Side-chain replacements in a minibinder against galactoside O-acetyltransferase

The target was galactoside O-acetyltransferase from Saezia sanguinis, or possibly one domain of it.

Target sequence: MPIYRLGEKVPQIDATAWIAPGVQIIGQAQIDAYASIWFGTVIRADNDLVHIGENSNIQDGCVVHNDKGTPVIIDANVTVGHQVMLHSCQVGQGSLIGMQSVLLSGARIGRDSLVGAGSLVTEGKVFPDGVLVMGRPARVVRELTEADRALIQESVRGYKEKAQMYMRELKEFHV

Starting binder sequence: SNYSPEELLEMAIANYKYFFGNEPPSEELIEKLKKALEEWLDNGGDNPYDVFYIVLETVDYDKLSEEQFAHFIKAQVQ

Co-folded model of the target and the binder:
């Protein structure tokens, strides 16, 4: 499993977290309890901290990197969809980042929010809690209802359960 | 582009259904999609992956039903 220290920068991965085969984690990455990191994702924490909060899932093929002085902070109960680019950004608890979105340096997503698939959140952009943002460049499109937020949290629970199933059942098949 | 305007609209409708459910787009949205695709072609668009973005950027999210928006949320993670 390609998990690397870089000098004194050592990954800290909770024992309950699931790291899929083929994930690469380098340096000062902190992966909290029940988080899951899915196939093909690269977390390169060589310049600053990358923190993945409790229950959060980083789906297949994501790239997480940062610059010195600008950590990546993914709070608890966040879903980061397939092939998302996270660079020196922060995502508030309970949010969902739709597949193929790009969050550039200094971007901040509020709590309980949705970044719709394929969005570009440009450098330094700060969005409030409880909103849908969409587009290239991303802008606030509408507020999320309580029902919307409940559906977003279903994805967190679903991926947590799926990760637990993978921990039990995923086995290499030899052809 | 190697795609006719009709083929591009079919791609747009397929992408719409993936995110928002099996009901076809409204006549109003279809006309907006046609216009956006025409502008894209007029500006030299040639990458069919752009149809994906055109659909998502053209939809009026305030006009979606609760069911359509729920489908959209679920599609983010499928």
């Amino acid at each position: 499993m390609p998990i690397y220290r870089l000098g004194e920068k050592v990954p800290q991965i909770d024992a309950t977290a699931w790291i899929a085969p083929g994930v690469q984690i380098i340096g000062q990455a902190q992966i909290d309890a029940y988080a899951s990191i899915w196939f093909g994702t690269v977390i390169r924490a060589d310049n600053d901290l990358v923190h993945i909060g409790e229950n959060s899932n980083i789906q297949d093929g994501c790239v997480v990197h940062n610059d010195k002085g600008t950590p990546v902070i993914i709070d608890a109960n966040v879903t980061v969809g397939h092939q998302v680019m996270l660079h020196s950004c922060q995502v508030g608890q309970g949010s969902l980042i739709g597949m193929q979105s790009v969050l550039l340096s200094g971007a901040r997503i509020g709590r309980d929010s949705l970044v719709g698939a394929g969005s570009l959140v440009t450098e330094g952009k700060v969005f409030p809690d409880g909103v849908l943002v969409m587009g290239r460049p991303a802008r606030v499109v509408r507020e999320l209802t309580e029902a919307d937020r409940a559906l977003i949290q279903e994805s967190v629970r679903g991926y947590k359960e799926k990760a637990q199933m993978y921990m039990r059942e995923l086995k290499e098949f030899h052809v | 582009s190697n795609y006719s305007p009709e083929e591009l609209l079919e791609m747009a409708i397929a992408n719409y259904k993936y995110f928002f459910g099996n009901e076809p787009p409204s006549e109003e949205l279809i006309e907006k999609l046609k216009k956006a695709l025409e502008e894209w072609l007029d500006n030299g668009g040639d990458n069919p992956y752009d149809v994906f973005y055109i659909v998502l950027e053209t939809v009026d999210y305030d006009k979606l039903s609760e069911e359509q928006f729920a489908h959209f949320i679920k599609a983010q993670v499928q």

All structures and binding outcomes described here were computed, and none was measured by experiment.

The first variant carried Q78R, at the binder's C-terminus, where the backbone of Q78 hydrogen-bonded to the target's H82. The replacement was predicted to be harmless but no help, and the starting sequence remained the working design. Arginine kept the same bond, presumably because a backbone contact depends little on the side chain.

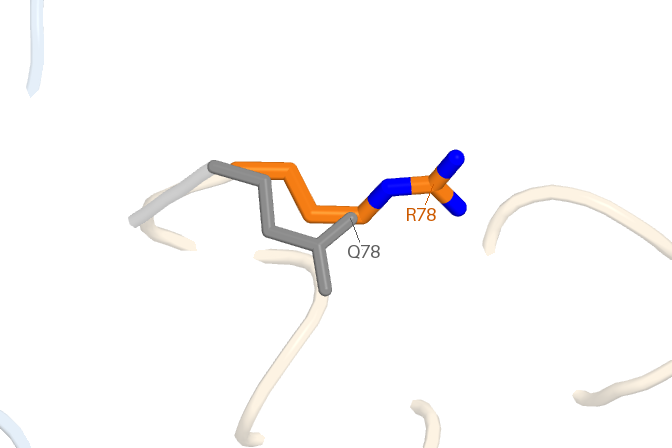
Q78R, with no target residue near enough to draw; close-ups show old side chains in gray, new ones in orange and target residues in blue. Only one of the repeated predictions is pictured each time, with dashes for its possible hydrogen bonds; the description keeps to bonds found in a majority of the models.

In Y53F/Y61L/F69Y, the binder's Y53 had rested on target G118 and R136, Y61 on L132, M134 and V141, and F69 on L132, R142, L144 and D148. The combination was predicted to be harmful and was dropped. F53 kept its partners, but L61 packed only on M134, and Y69 left L132 and L144. Binder F72 also lost target L114 and L132. New polar bonds to the target's R142 and D148 apparently did not repay the lost hydrophobic packing.

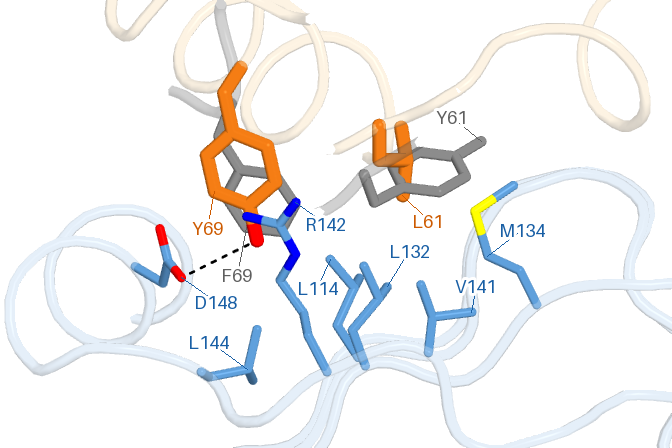
F69Y and Y61L near target L114, L132, M134, V141, R142, L144 and D148.

L56T/D62W/F72M altered binder residues that had packed on target A117 (L56), grazed V141 and R142 (D62), and covered L114 and L132 (F72). Predictions marked it as very harmful, and it was discarded. T56 shifted to M134 and M72 retained only L114, while W62 engaged V141 and R142. The salt bridge from binder E57 to target R136 also vanished. These losses probably outweighed the gains, though no single replacement could be blamed.

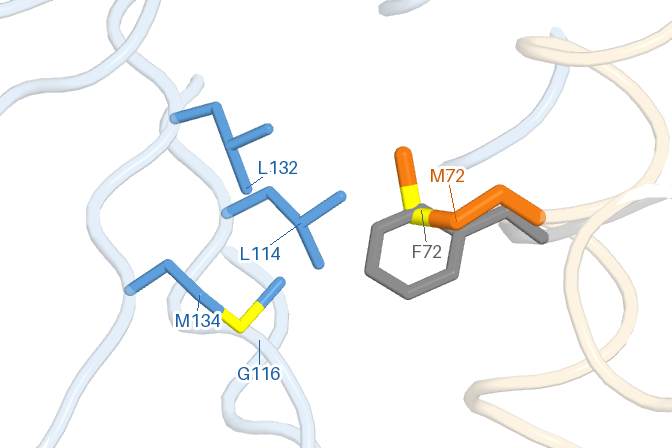
F72M beside target L114, G116, L132 and M134.

Next came F52M/V77A. The binder's F52 had only brushed target Q100, A117 and G118, whereas V77 packed on L96 and S155 and made a backbone hydrogen bond to Y159. The pair was predicted to be helpful and became the working design. Both new residues touched the target only lightly, but binder Y18 now reached target M99, and binder Q76 reached L114. Less bulk may have let these neighbors settle closer, although the two replacements' contributions could not be separated.

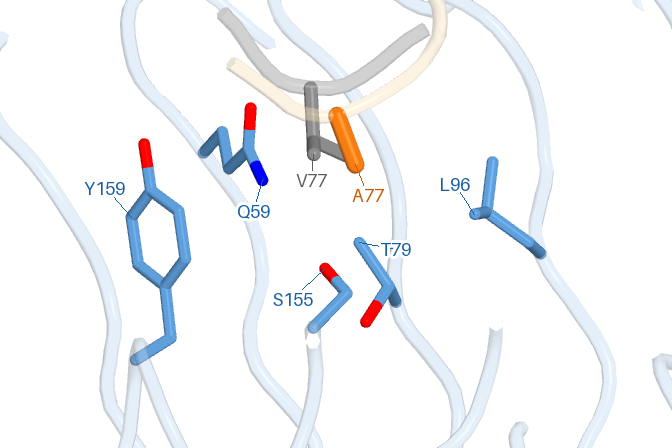
V77A among target Q59, T79, L96, S155 and Y159.

F72V/I73V/Q76M changed the binder's fourth helix. F72 had lain on target L114 and L132, and I73 on D148 and L151; Q76 had packed on L96, G98, L114 and G116 and hydrogen-bonded to the A117 backbone. This variant was rejected, being predicted to be severely harmful. V72 had no lasting contact, and V73 touched L151 and I152. M76 gained a backbone bond with target M99 but lacked the amide to bond with A117. Shorter hydrophobic side chains and the missing amide were both plausible causes.

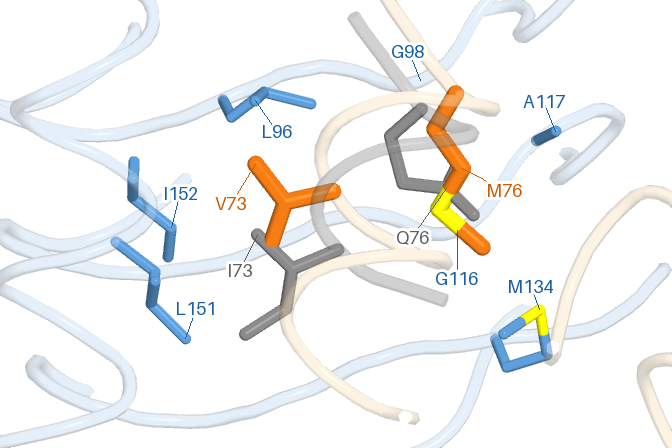
Q76M and I73V with target L96, G98, G116, A117, M134, L151 and I152.

I73T then changed only the isoleucine lying against the target's D148 and L151. Its predicted effect was strongly harmful, so isoleucine stayed. Threonine touched L151 alone, and binder L56 came away from target A117. Although both residues are beta-branched, threonine is smaller and polar, which suggested that this target helix needed a larger nonpolar partner.

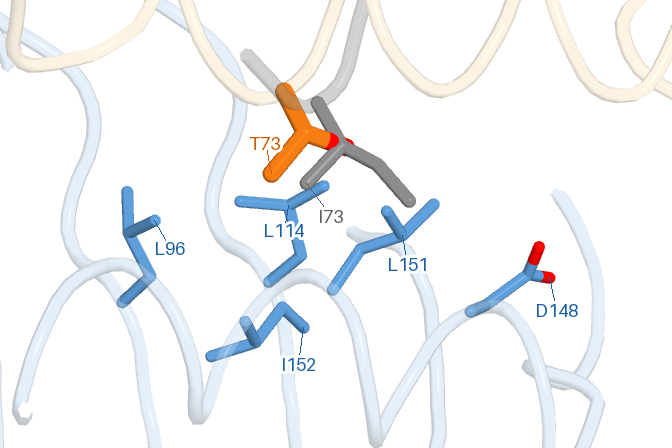
I73T facing target L96, L114, D148, L151 and I152.

Y61W enlarged a binder loop residue that had covered target L132, M134 and V141 and bonded through its backbone to R142. It was predicted to be very harmful and was not kept. Tryptophan covered the same hydrophobic residues without the R142 bond, and binder Q76 lost target G116. The larger ring may have displaced the binder a little, but the contacts hardly explained so large a penalty.

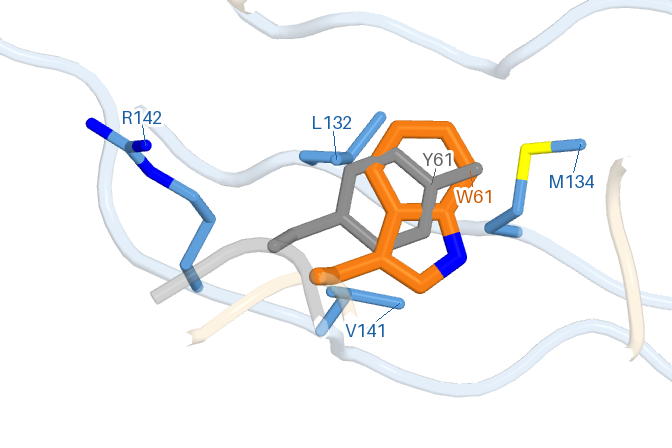
Y61W against target L132, M134, V141 and R142.

D62S replaced the neighboring aspartate, which only skimmed the target's V141 and R142. The change was predicted to be harmless, without benefit, and the working design stood. Serine made no persistent contact, implying that the aspartate had contributed little despite the nearby positive charge.

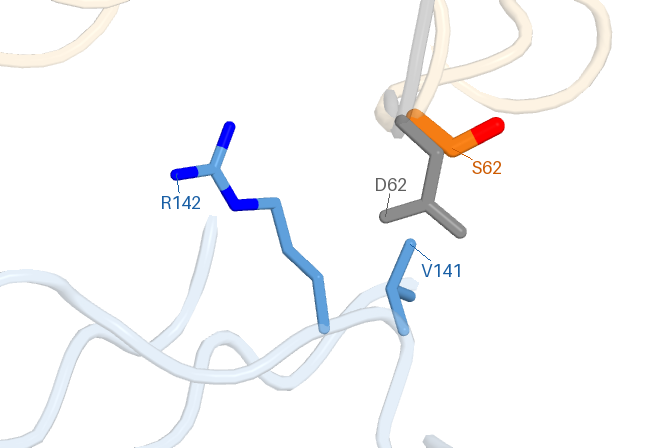
D62S near target V141 and R142.

Q76Y exchanged the glutamine that lay along target L96, G98, L114 and G116 and bonded to the A117 backbone. It was predicted to be highly harmful, and glutamine was retained. Tyrosine preserved those contacts and added packing on A117, but binder Y18 and F19 lost target M99 and A117, respectively. The ring probably crowded this glycine-rich surface at the expense of the binder's first helix.

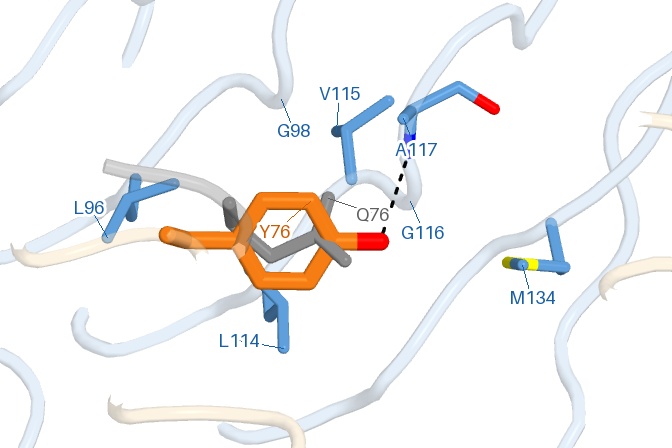
Q76Y with target L96, G98, L114, V115, G116, A117 and M134.

A75G removed a methyl group from the binder's fourth helix, at a position in faint contact with target M99. The prediction was that this would be harmful, and it was set aside. The faint contact persisted, but the salt bridge from binder E57 to target R136 disappeared. Glycine favors helices less than alanine does, so it may have loosened a helix carrying several interface residues.

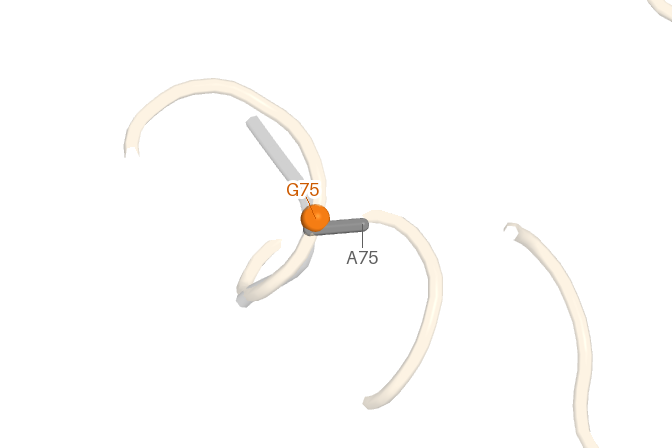
A75G, with no target residue close enough to be shown.

In Y49A/D62E/Q78R, binder Y49 had no regular target contact, D62 grazed target V141 and R142, and the Q78 backbone bonded to H82 and Y159. Together the replacements were predicted to be helpful, and all entered the working design. Contacts at these positions were essentially unchanged and did not explain the gain. Q78R had been neutral in the starting design, but that did not establish which replacement mattered here.

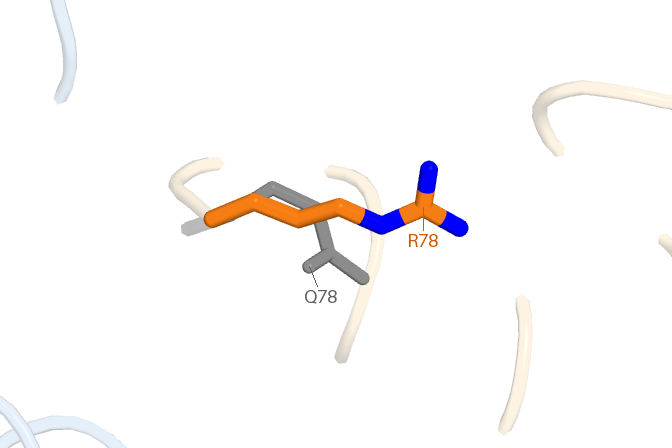
Q78R, with no target residue within drawing range.

M52T/F69N/Q76W followed. Binder M52 had brushed target Q100, F69 had packed on L132, R142, L144 and D148, and Q76 had lain on L96, L114 and G116 with hydrogen bonds to the M99 and A117 backbones. The set was predicted to be extremely harmful and was abandoned. No reliable bound arrangement emerged, so new contacts could not be assigned. Losing the ring at 69 and crowding position 76 were plausible causes, the latter echoing Q76Y.

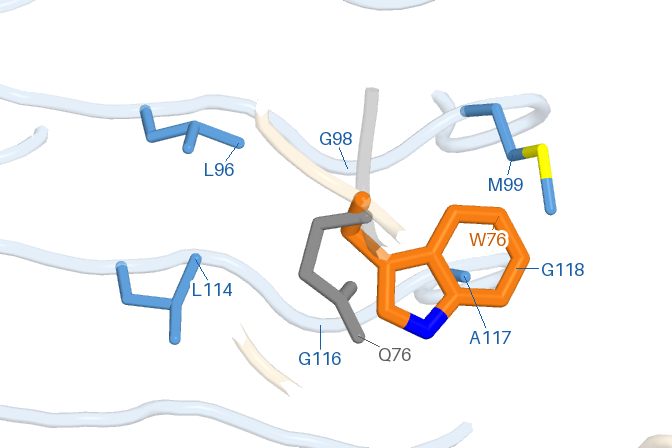
Q76W, laid onto the earlier design's pose, with target L96, G98, M99, L114, G116, A117 and G118.

F72W/I73D replaced the binder residues packed on target L114 and L132 (F72) and on D148, L151 and I152 (I73). This variant was predicted to be very harmful and went no further. Its position on the target could not be modelled with confidence. Aspartate would have put a negative charge beside D148 and two nonpolar residues, and tryptophan may have been too large, but the effects were not separable.

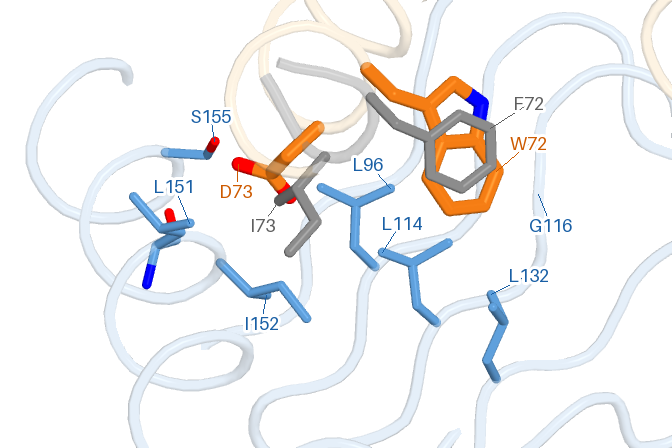
I73D and F72W with target L96, L114, G116, L132, L151, I152 and S155.

E62I made a hydrophobic residue of the glutamate that grazed the target's V141 and R142. It was predicted to be harmless, with no advantage, so glutamate remained. Isoleucine only brushed V141. As with serine, the position seemed too peripheral for its chemistry to matter much.

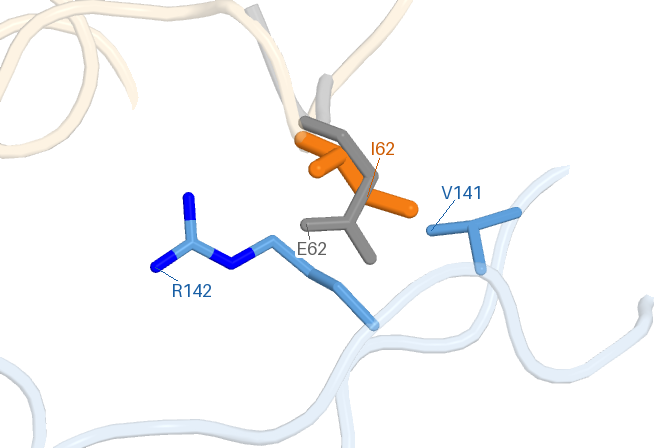
E62I beside target V141 and R142.

Y53K replaced the binder tyrosine resting on target G118 and R136. It was predicted to be helpful and was adopted into the working design. Lysine kept both contacts despite bringing a like charge close to R136. Binder D50 now formed a salt bridge with that arginine, and binder E57 added packing on target G135 and a hydrogen bond to the R136 backbone. The slimmer, flexible side chain may have let these acids approach, more than offsetting the repulsion.

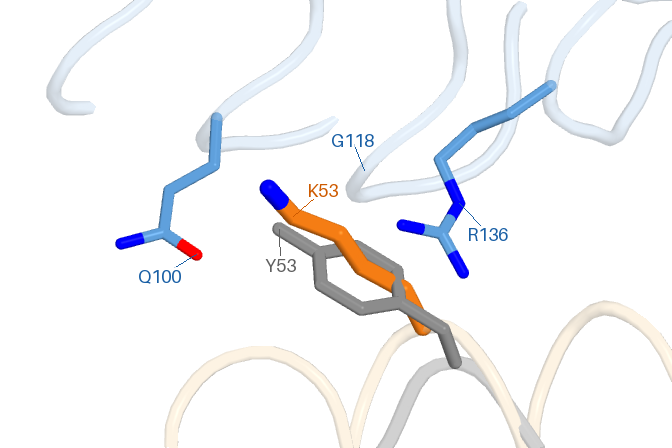
Y53K with target Q100, G118 and R136.

The best design overall carried Y49A/F52M/Y53K/D62E/V77A/Q78R. It was predicted to bind far better than the starting design, and its interface was modelled with confidence.

Final binder sequence: SNYSPEELLEMAIANYKYFFGNEPPSEELIEKLKKALEEWLDNGGDNPADVMKIVLETVDYEKLSEEQFAHFIKAQAR

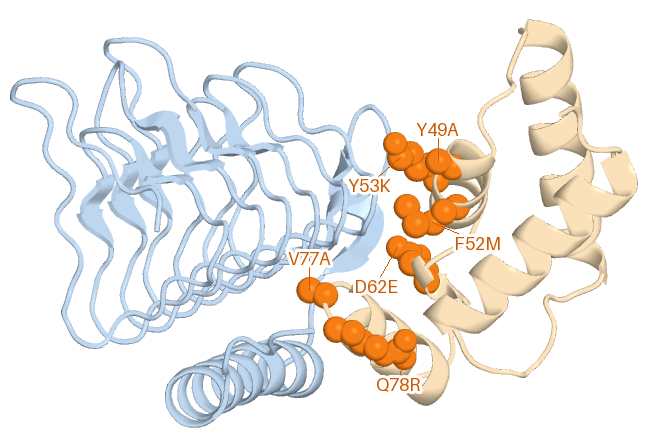
The final complex, with the target in pale blue, the binder in pale orange and side chains differing from the start as orange spheres.

The predictions favored a binder that covered the target's hydrophobic L114, L132, M134, V141 and L144 with aromatic residues (Y61, F69 and F72) and set a sizeable nonpolar side chain (I73) against L151 and I152. They favored a slender, hydrogen-bonding glutamine at binder position 76 beside the target's G116 and A117, with binder Y18, F19 and L56 packing around target M99 and A117. At the target's R136, the preferred arrangement was the binder's acidic D50 and E57 flanking a flexible K53. Binder position 62 tolerated varied side chains, and position 78 bonded through its backbone as either glutamine or arginine. The predictions argued against larger rings at 61 and 76, a small polar residue at 73 and glycine at 75. Replacing F69 or F72 was also disfavored, although that evidence came only from combined replacements.